Reading a nanobody interface on an Acetobacter antirepressor domain protein

The surface the binder covers is mostly beta strand, with exposed aromatic side chains among polar and charged ones, a helical patch on one side and a turn on the other. It belongs to an antirepressor protein C-terminal domain-containing protein from Acetobacter, and the sequence here may be just one domain. The binder is a nanobody. All structures and binding effects described here are computed, not measured.

Target sequence: MPLSQFTRAAHANGFIFKQNGKWNAYSDKVKAGYCYVKFHPYRDRDGDERFSPQVFFTPKGITRLVKITGQH

Starting nanobody: QVQLVESGGGLVQAGDSLTLSCAASGRTSNIRLLGWFRQHPGKEREFVASIDIVLGSIYYADSVKGRFTISRDDVKNMVYLQMNSLKPEDTAVYYCAAIVVSGSGGRLLYSFYWGQGTQVTVSS

Folding the sequences together gives this model.
């Protein structure tokens, strides 16, 4: 499954949402062990670096999302 | 709702060591990440180091790896930056930064906080 297709499916199924133009995770999906959030440096429009969230999916989360979408 | 106060900056010689401290106060129980940024004269702020409280991950900018060490004291709500083998190019205002987590409607929401900065000057 291409990354963009996976991201769209994750958004549609309530795993992730956008906050200030960046992907973040729903708390129930983090608690269930489907994903977690890391922070990385990001350069804003003004050229300053600050932290930005990035969502990572666990093997458990990938399997769950594939079951939801891959079963058609 | 979190206040950050840096200390420990000053004037040192190239090759010296210096430790910066950052005290966090206010609603500190929801701090997710603590870190350091710096701003060189006439340039934008850049990332230096971070520690993720939840994941335990520590990251450094390439320019400081092997020379700088970030650490924290959870009881005191302090974060430290040990700077060794200082170079003139490390001259900057150093800022403590925090990410604080809140929740609304099942969403993890993040707010960013900055300290006032502390000047580090490294002369040759």
């Amino acid at each position: 499954m291409p990354l963009s297709q996976f991201t769209r499916a994750a958004h549609a199924n309530g795993f992730i949402f956008k906050q200030n133009g960046k992907w973040n995770a729903y708390s129930d999906k983090v608690k269930a062990g489907y994903c977690y959030v890391k922070f990385h440096p990001y350069r804003d429009r003004d050229g300053d670096e600050r932290f930005s969230p990035q969502v990572f999916f666990t093997p458990k989360g990938i399997t769950r999302l594939v079951k939801i979408t891959g079963q058609h | 709702q979190v206040q950050l106060v840096e200390s420990g900056g000053g004037l040192v010689q190239a090759g010296d060591s210096l430790t910066l401290s950052c005290a966090a106060s206010g609603r500190t129980s929801n701090i997710r990440l603590l870190g350091w940024f710096r701003q060189h004269p006439g340039k934008e702020r850049e990332f230096v180091a971070s520690i993720d409280i939840v994941l335990g991950s520590i990251y450094y900018a390439d320019s400081v790896k092997g020379r700088f060490t970030i650490s924290r004291d959870d009881v005191k709500n302090m974060v430290y930056l040990q700077m060794n083998s200082l170079k003139p190019e490390d001259t900057a205002v150093y800022y403590c930064a925090a990410i604080v987590v809140s929740g609304s409607g099942g969403r993890l929401l993040y707010s960013f906080y900055w300290g006032q900065g502390t000047q580090v000057t490294v002369s040759s």

Numbering runs sequentially along each chain and follows no antibody scheme. At the start, the binder's CDR3 lies along target residues Phe17 to Ser27, CDR1 and CDR2 meet the strand carrying Val37 to Phe39, and the framework covers Gly47 to Phe51. Every change is made in the binder and judged against the parent sequence, meaning the best design so far.

Binding after changing serine 57 to glutamate is predicted to improve. Ser57, in CDR2, has no stable contact with the target, whereas Glu57 forms a salt bridge with target Lys38. The longer, negative side chain probably helps by reaching a positive charge that serine leaves unpaired. This variant becomes the parent sequence.

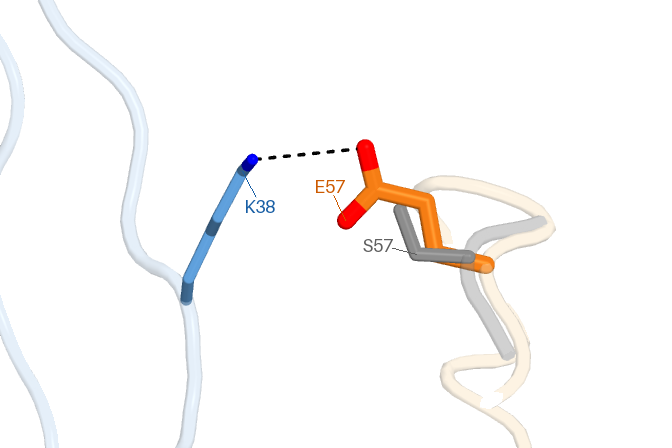
Serine 57 to glutamate beside target Lys38, with the old side chain gray, the new one orange and the target blue. Only one of the repeated predictions is pictured each time, with dashes for its possible hydrogen bonds; a bond that most other predictions lack is treated as absent in the text.

Changing arginine 32 to tyrosine greatly weakens predicted binding. In CDR1, Arg32 hydrogen-bonds to the backbone of target Val37 and rests against Phe39. With tyrosine, the complex cannot be modelled reliably. A broad, rigid ring may fit poorly where a flexible chain lies, and the parent keeps arginine.

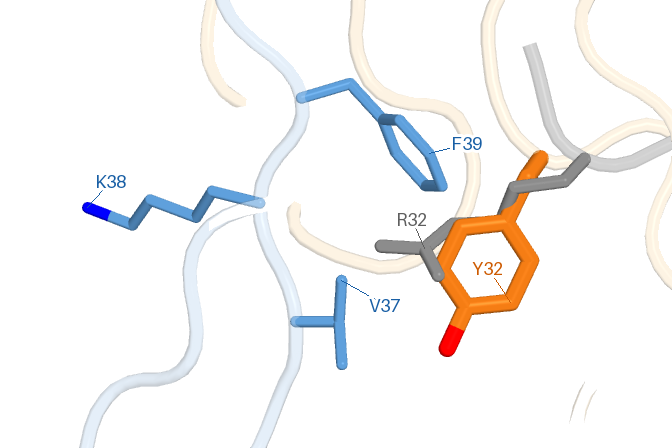
Arginine 32 to tyrosine, with target Val37, Lys38 and Phe39.

Once leucine 108 is changed to phenylalanine, the binder is expected to grip more loosely than the parent. The backbone of this CDR3 residue hydrogen-bonds to target Asn24 and Ala25, while the leucine touches Ser27 and Val30. Phenylalanine keeps the packing but loses both bonds, suggesting that its bulk pushes the loop off the strand. Leucine stays.

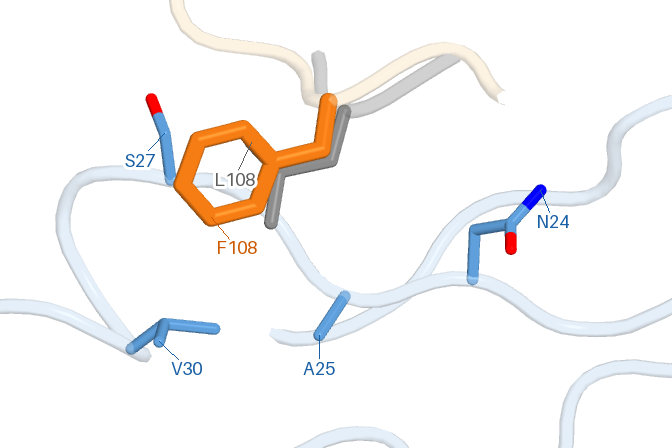
Leucine 108 to phenylalanine, with target Asn24, Ala25, Ser27 and Val30.

The variant with tyrosine 110 changed to isoleucine is predicted to bind far less avidly than the parent. Tyr110, also in CDR3, spreads across target Asn24, Val37 and Phe39, and its backbone bonds to Gln19. Isoleucine yields no dependable model, perhaps because a short, branched chain cannot cover the same area. The change is dropped.

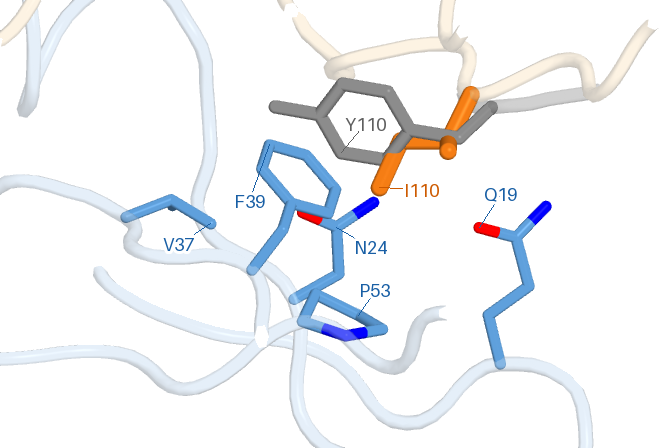
Tyrosine 110 to isoleucine, with target Gln19, Asn24, Val37, Phe39 and Pro53.

Next is arginine 107 to phenylalanine, predicted to bind much more loosely than the parent. This CDR3 arginine lies against target Phe17 and Tyr26, and with phenylalanine the binder's placement becomes uncertain. Arginine's flat, positive tip generally pairs well with aromatic rings, which a neutral ring may not reproduce. Arg107 is retained.

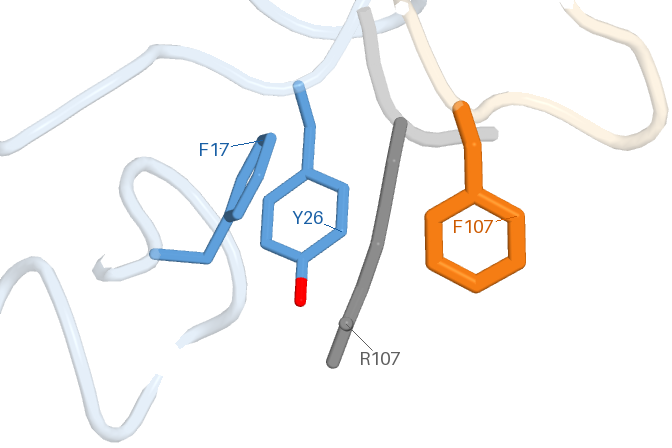
Arginine 107 to phenylalanine, with target Phe17 and Tyr26.

With the parent as the baseline, leucine 109 to aspartate sharply lowers predicted affinity. Leu109 packs against target Phe17 and Gln19. Aspartate gains a hydrogen bond to Gln19 but gives up that packing, and its CDR3 neighbours Leu108 and Tyr110 lose backbone bonds to target Ala25 and Gln19. A charge on this nonpolar spot seems to unsettle the whole segment, so it is not kept.

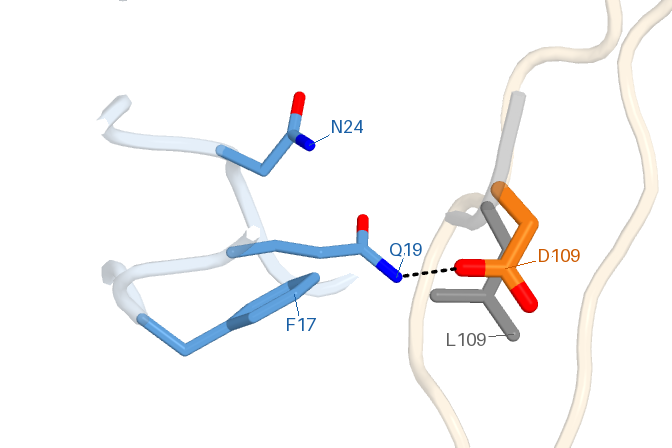
Leucine 109 to aspartate, with target Phe17, Gln19 and Asn24.

Predicted binding after tyrosine 59 to arginine remains comparable. In the parent, this CDR2 tyrosine only grazes target Lys38. Arginine hydrogen-bonds to the backbone of target Phe39 but also brings a positive charge near Lys38. The two effects plausibly cancel, and the parent is unchanged.

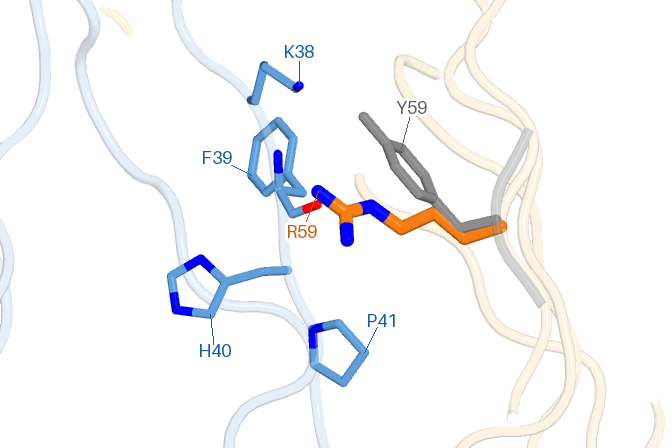
Tyrosine 59 to arginine, with target Lys38, Phe39, His40 and Pro41.

Changing arginine 107 to isoleucine weakens computed binding severely. No trustworthy arrangement replaces arginine's contact with target Phe17 and Tyr26. Isoleucine is hydrophobic but shorter and uncharged, so a greasy side chain alone appears insufficient. It is set aside.

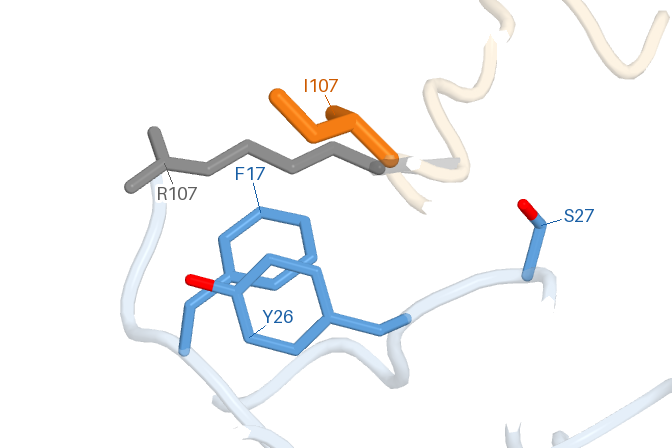
Arginine 107 to isoleucine, with target Phe17, Tyr26 and Ser27.

Once arginine 107 becomes serine, the modelled grip is far looser than the parent's. The binder again has no well-defined position. Serine is polar, but probably has too little reach to cover target Phe17 and Tyr26, and arginine remains.

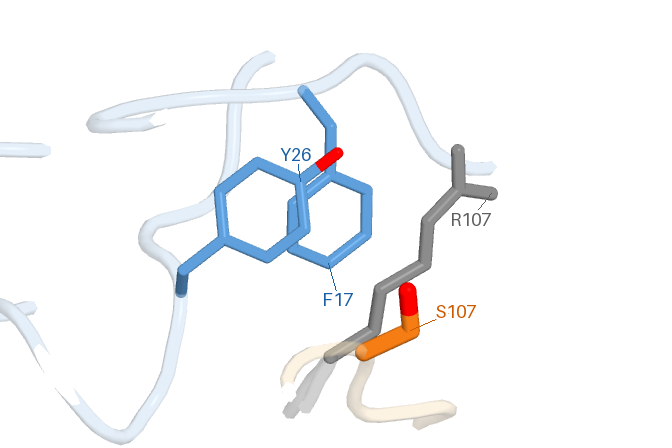
Arginine 107 to serine, with target Phe17 and Tyr26.

A variant combining leucine 55 to isoleucine with arginine 107 to tyrosine is expected to bind much less avidly. In the parent, Leu55 of CDR2 leans on target Lys38, and Arg107 on the two rings. The new complex is too uncertain to read. The other substitutions at 107 make tyrosine the likelier cause, but the pair does not separate the effects. Neither change is kept.

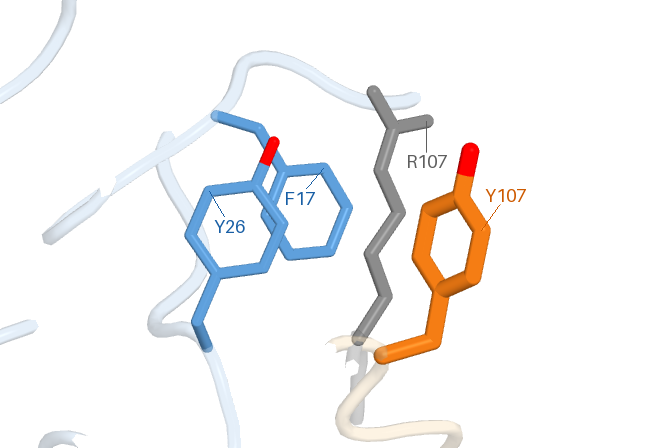
Arginine 107 to tyrosine, with target Phe17 and Tyr26.

Next is arginine 107 to valine, predicted to be much weaker than the parent. As with isoleucine, no reliable model emerges. Valine presumably lacks both the length and the charge that suit target Phe17 and Tyr26, and it is discarded.

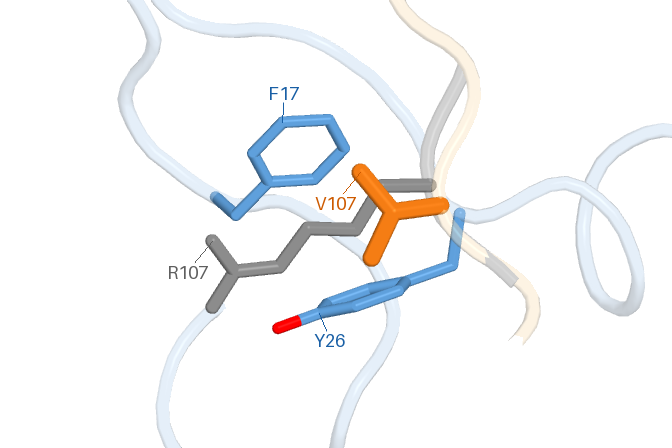
Arginine 107 to valine, with target Phe17 and Tyr26.

Relative to the parent, tyrosine 110 to aspartate lowers computed affinity by a large margin. Aspartate keeps the backbone bond to target Gln19, still touches Phe39 and hydrogen-bonds to Asn24, but no longer packs against Asn24 or Val37. Nearby, binder Leu108 gains contact with Ala25 while Leu109 loses Gln19. Together with the isoleucine result, this suggests that the ring's breadth matters, so tyrosine stays.

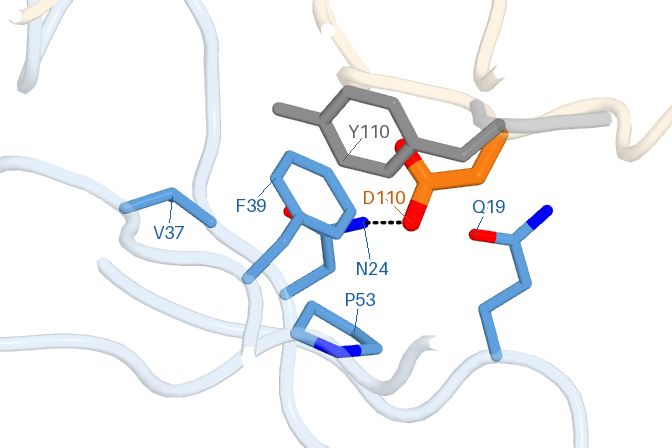
Tyrosine 110 to aspartate, with target Gln19, Asn24, Val37, Phe39 and Pro53.

Predicted binding after aspartate 52 to leucine deteriorates markedly. Asp52, in CDR2, only brushes target Val37 and Phe39, yet leucine leaves the complex unresolved. Such light contacts do not explain the loss, though aspartate might support the shape of its own loop. The parent keeps it.

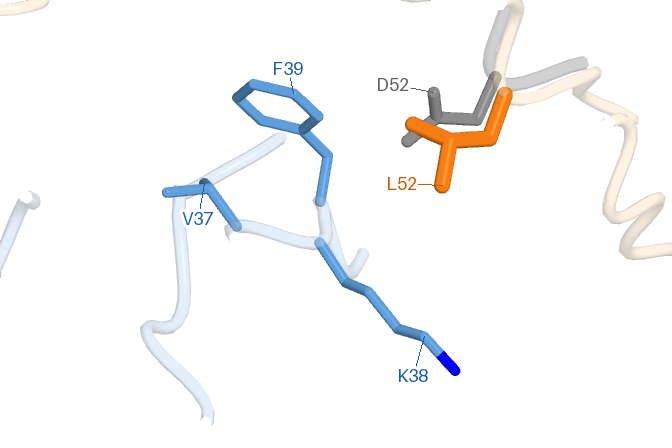
Aspartate 52 to leucine, with target Val37, Lys38 and Phe39.

Changing leucine 33 to tryptophan strongly weakens modelled binding. Leu33, in CDR1, nestles against target Phe39 and Phe51. Tryptophan gives no convincing complex, probably because its double ring is too large for the site, and it is not adopted.

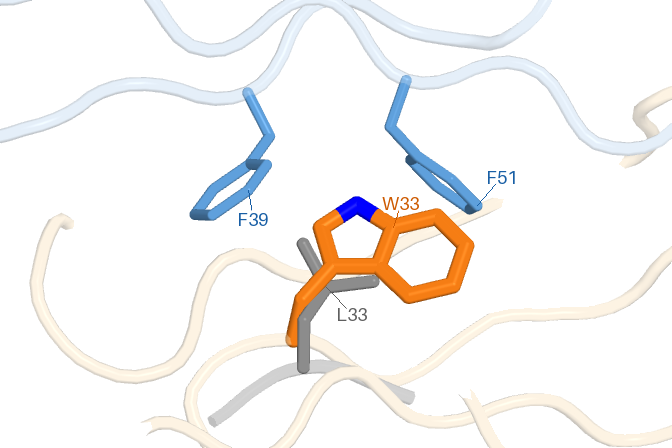
Leucine 33 to tryptophan, with target Phe39 and Phe51.

Once leucine 33 to tryptophan is paired with glutamate 57 to aspartate, the predicted grip is far looser than the parent's. Here Trp33 does touch target Phe39 and Phe51, and Asp57 preserves the salt bridge to Lys38. Binder Leu108 and Tyr110 gain some packing, but Phe47 loses target Pro41 and Ser50 loses Phe51, as though the binder has tilted. Tryptophan is damaging alone, so little can be concluded about aspartate. Both changes are dropped.

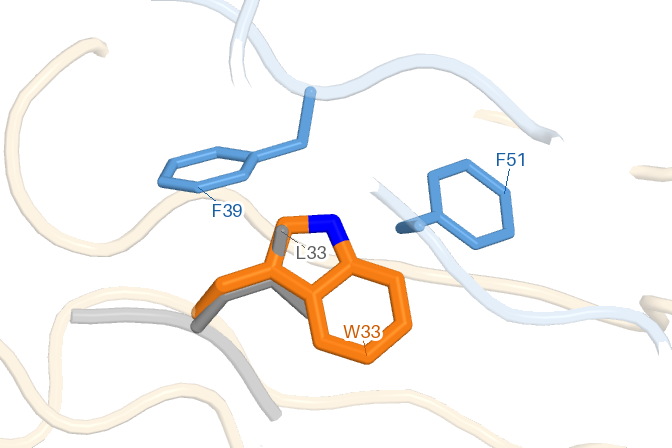
Leucine 33 to tryptophan in the paired variant, with target Phe39 and Phe51.

The variant with phenylalanine 112 changed to glutamine is predicted to bind more avidly than the parent. Phe112, in CDR3, simply packs against target Phe51. Glutamine preserves that contact and adds a hydrogen bond to the same residue's backbone, while framework Arg45 and Trp114 gain packing on target Asp48 and Arg50. The slimmer amide may let the surfaces close up while satisfying a backbone group. This is the new parent, carrying Glu57 and Gln112.

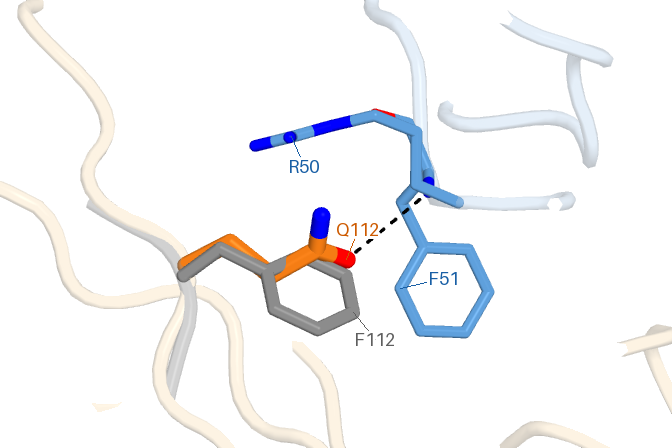
Phenylalanine 112 to glutamine, with target Arg50 and Phe51.

Next is leucine 34 to alanine, with predicted binding probably indistinguishable from the parent's. Neither side chain at this CDR1 position makes lasting contact with the target, which fits the neutral result. Binder Leu108 picks up target Val30 without evident benefit, and leucine is retained.

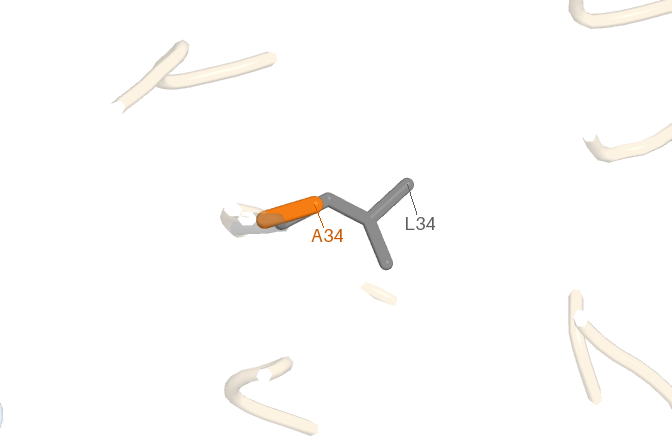
Leucine 34 to alanine, with no target residue close enough to be drawn.

With the parent as the baseline, arginine 32 to isoleucine together with glycine 103 to valine raises predicted affinity. Ile32 gives up the hydrogen bond to target Val37 but still packs against Phe39. In CDR3, Val103 touches target Ser27, where glycine had no steady partner. Binder Leu108 gains packing on Ala25, Tyr26 and Val30, while Gly106 loses one bond to Ser27. Snugger nonpolar contact may explain the gain, but neither change can be credited alone. Both enter the parent sequence.

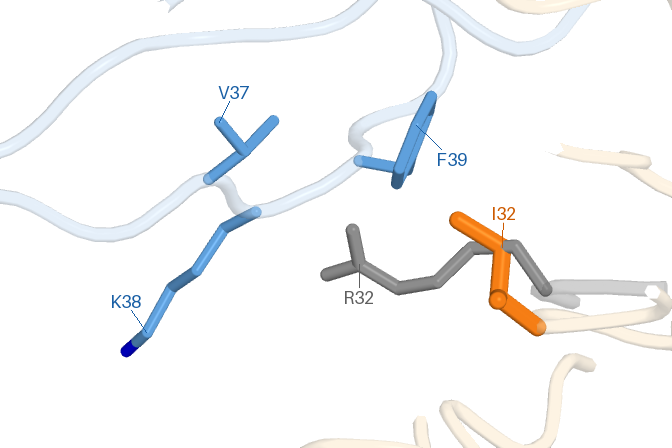
Arginine 32 to isoleucine, with target Val37, Lys38 and Phe39.

Predicted binding after arginine 107 to tryptophan deteriorates steeply. In this parent, Arg107 packs against target Phe17 and Tyr26 and also hydrogen-bonds to Tyr26. Tryptophan touches both rings but loses that bond, and binder Leu109 comes away from Phe17. New backbone bonds from Gly106 and Leu108 to target Ser27 and Asn24 do not compensate. Arginine's combination of reach, charge and hydrogen bonding appears hard to replace, and it stays.

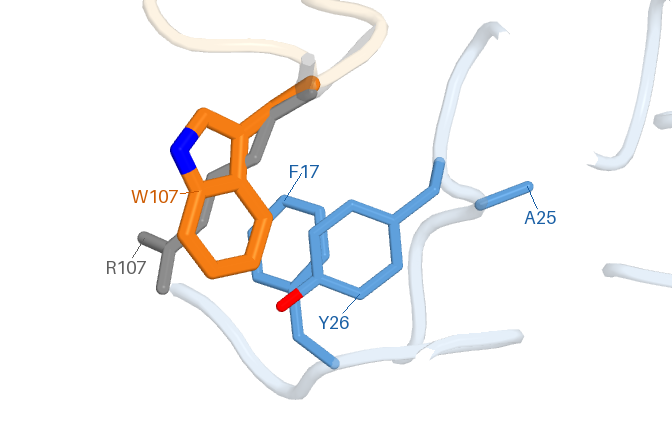
Arginine 107 to tryptophan, with target Phe17, Ala25 and Tyr26.

The best design overall carries Ile32, Glu57, Val103 and Gln112. Its interface is modelled with confidence, and it is predicted to bind far better than the starting nanobody.

Final nanobody: QVQLVESGGGLVQAGDSLTLSCAASGRTSNIILLGWFRQHPGKEREFVASIDIVLGEIYYADSVKGRFTISRDDVKNMVYLQMNSLKPEDTAVYYCAAIVVSVSGGRLLYSQYWGQGTQVTVSS

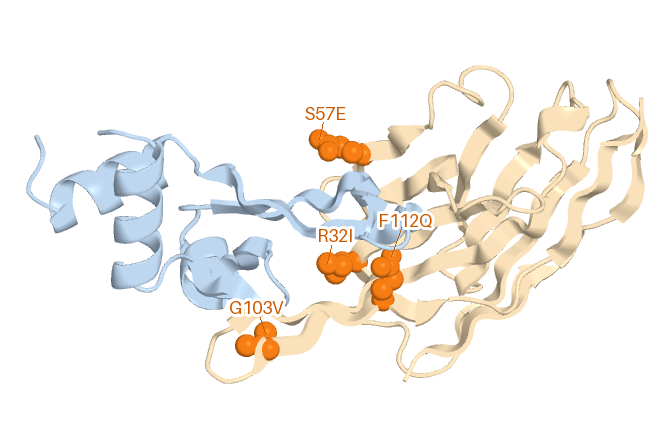
The final complex, with the target pale blue, the binder pale orange and the side chains that differ from the start as orange spheres.

The predictions favor a binder that holds CDR3 against the target's Ala25 and Ser27 through backbone hydrogen bonds. Along that loop, they favor arginine at 107 against target Phe17 and Tyr26, leucines at 108 and 109, and a broad tyrosine ring at 110 over Asn24, Val37 and Phe39. Target Phe39 and Phe51 suit medium-sized nonpolar partners such as binder Leu33 and Ile99. Framework Phe37, Arg45 and Phe47 complete the modelled interface around target Asp48 to Phe51, though they were never varied.

The computed gains come from an acid at 57 facing target Lys38, an amide at 112 reaching the backbone of Phe51, and the pairing of Ile32 with Val103. The predictions argue against larger rings at 32, 33 and 108, aspartate at 109 or 110, isoleucine at 110, leucine in place of Asp52, and every tested replacement of Arg107. On this surface, a new hydrogen bond looks most useful when the packing around it survives.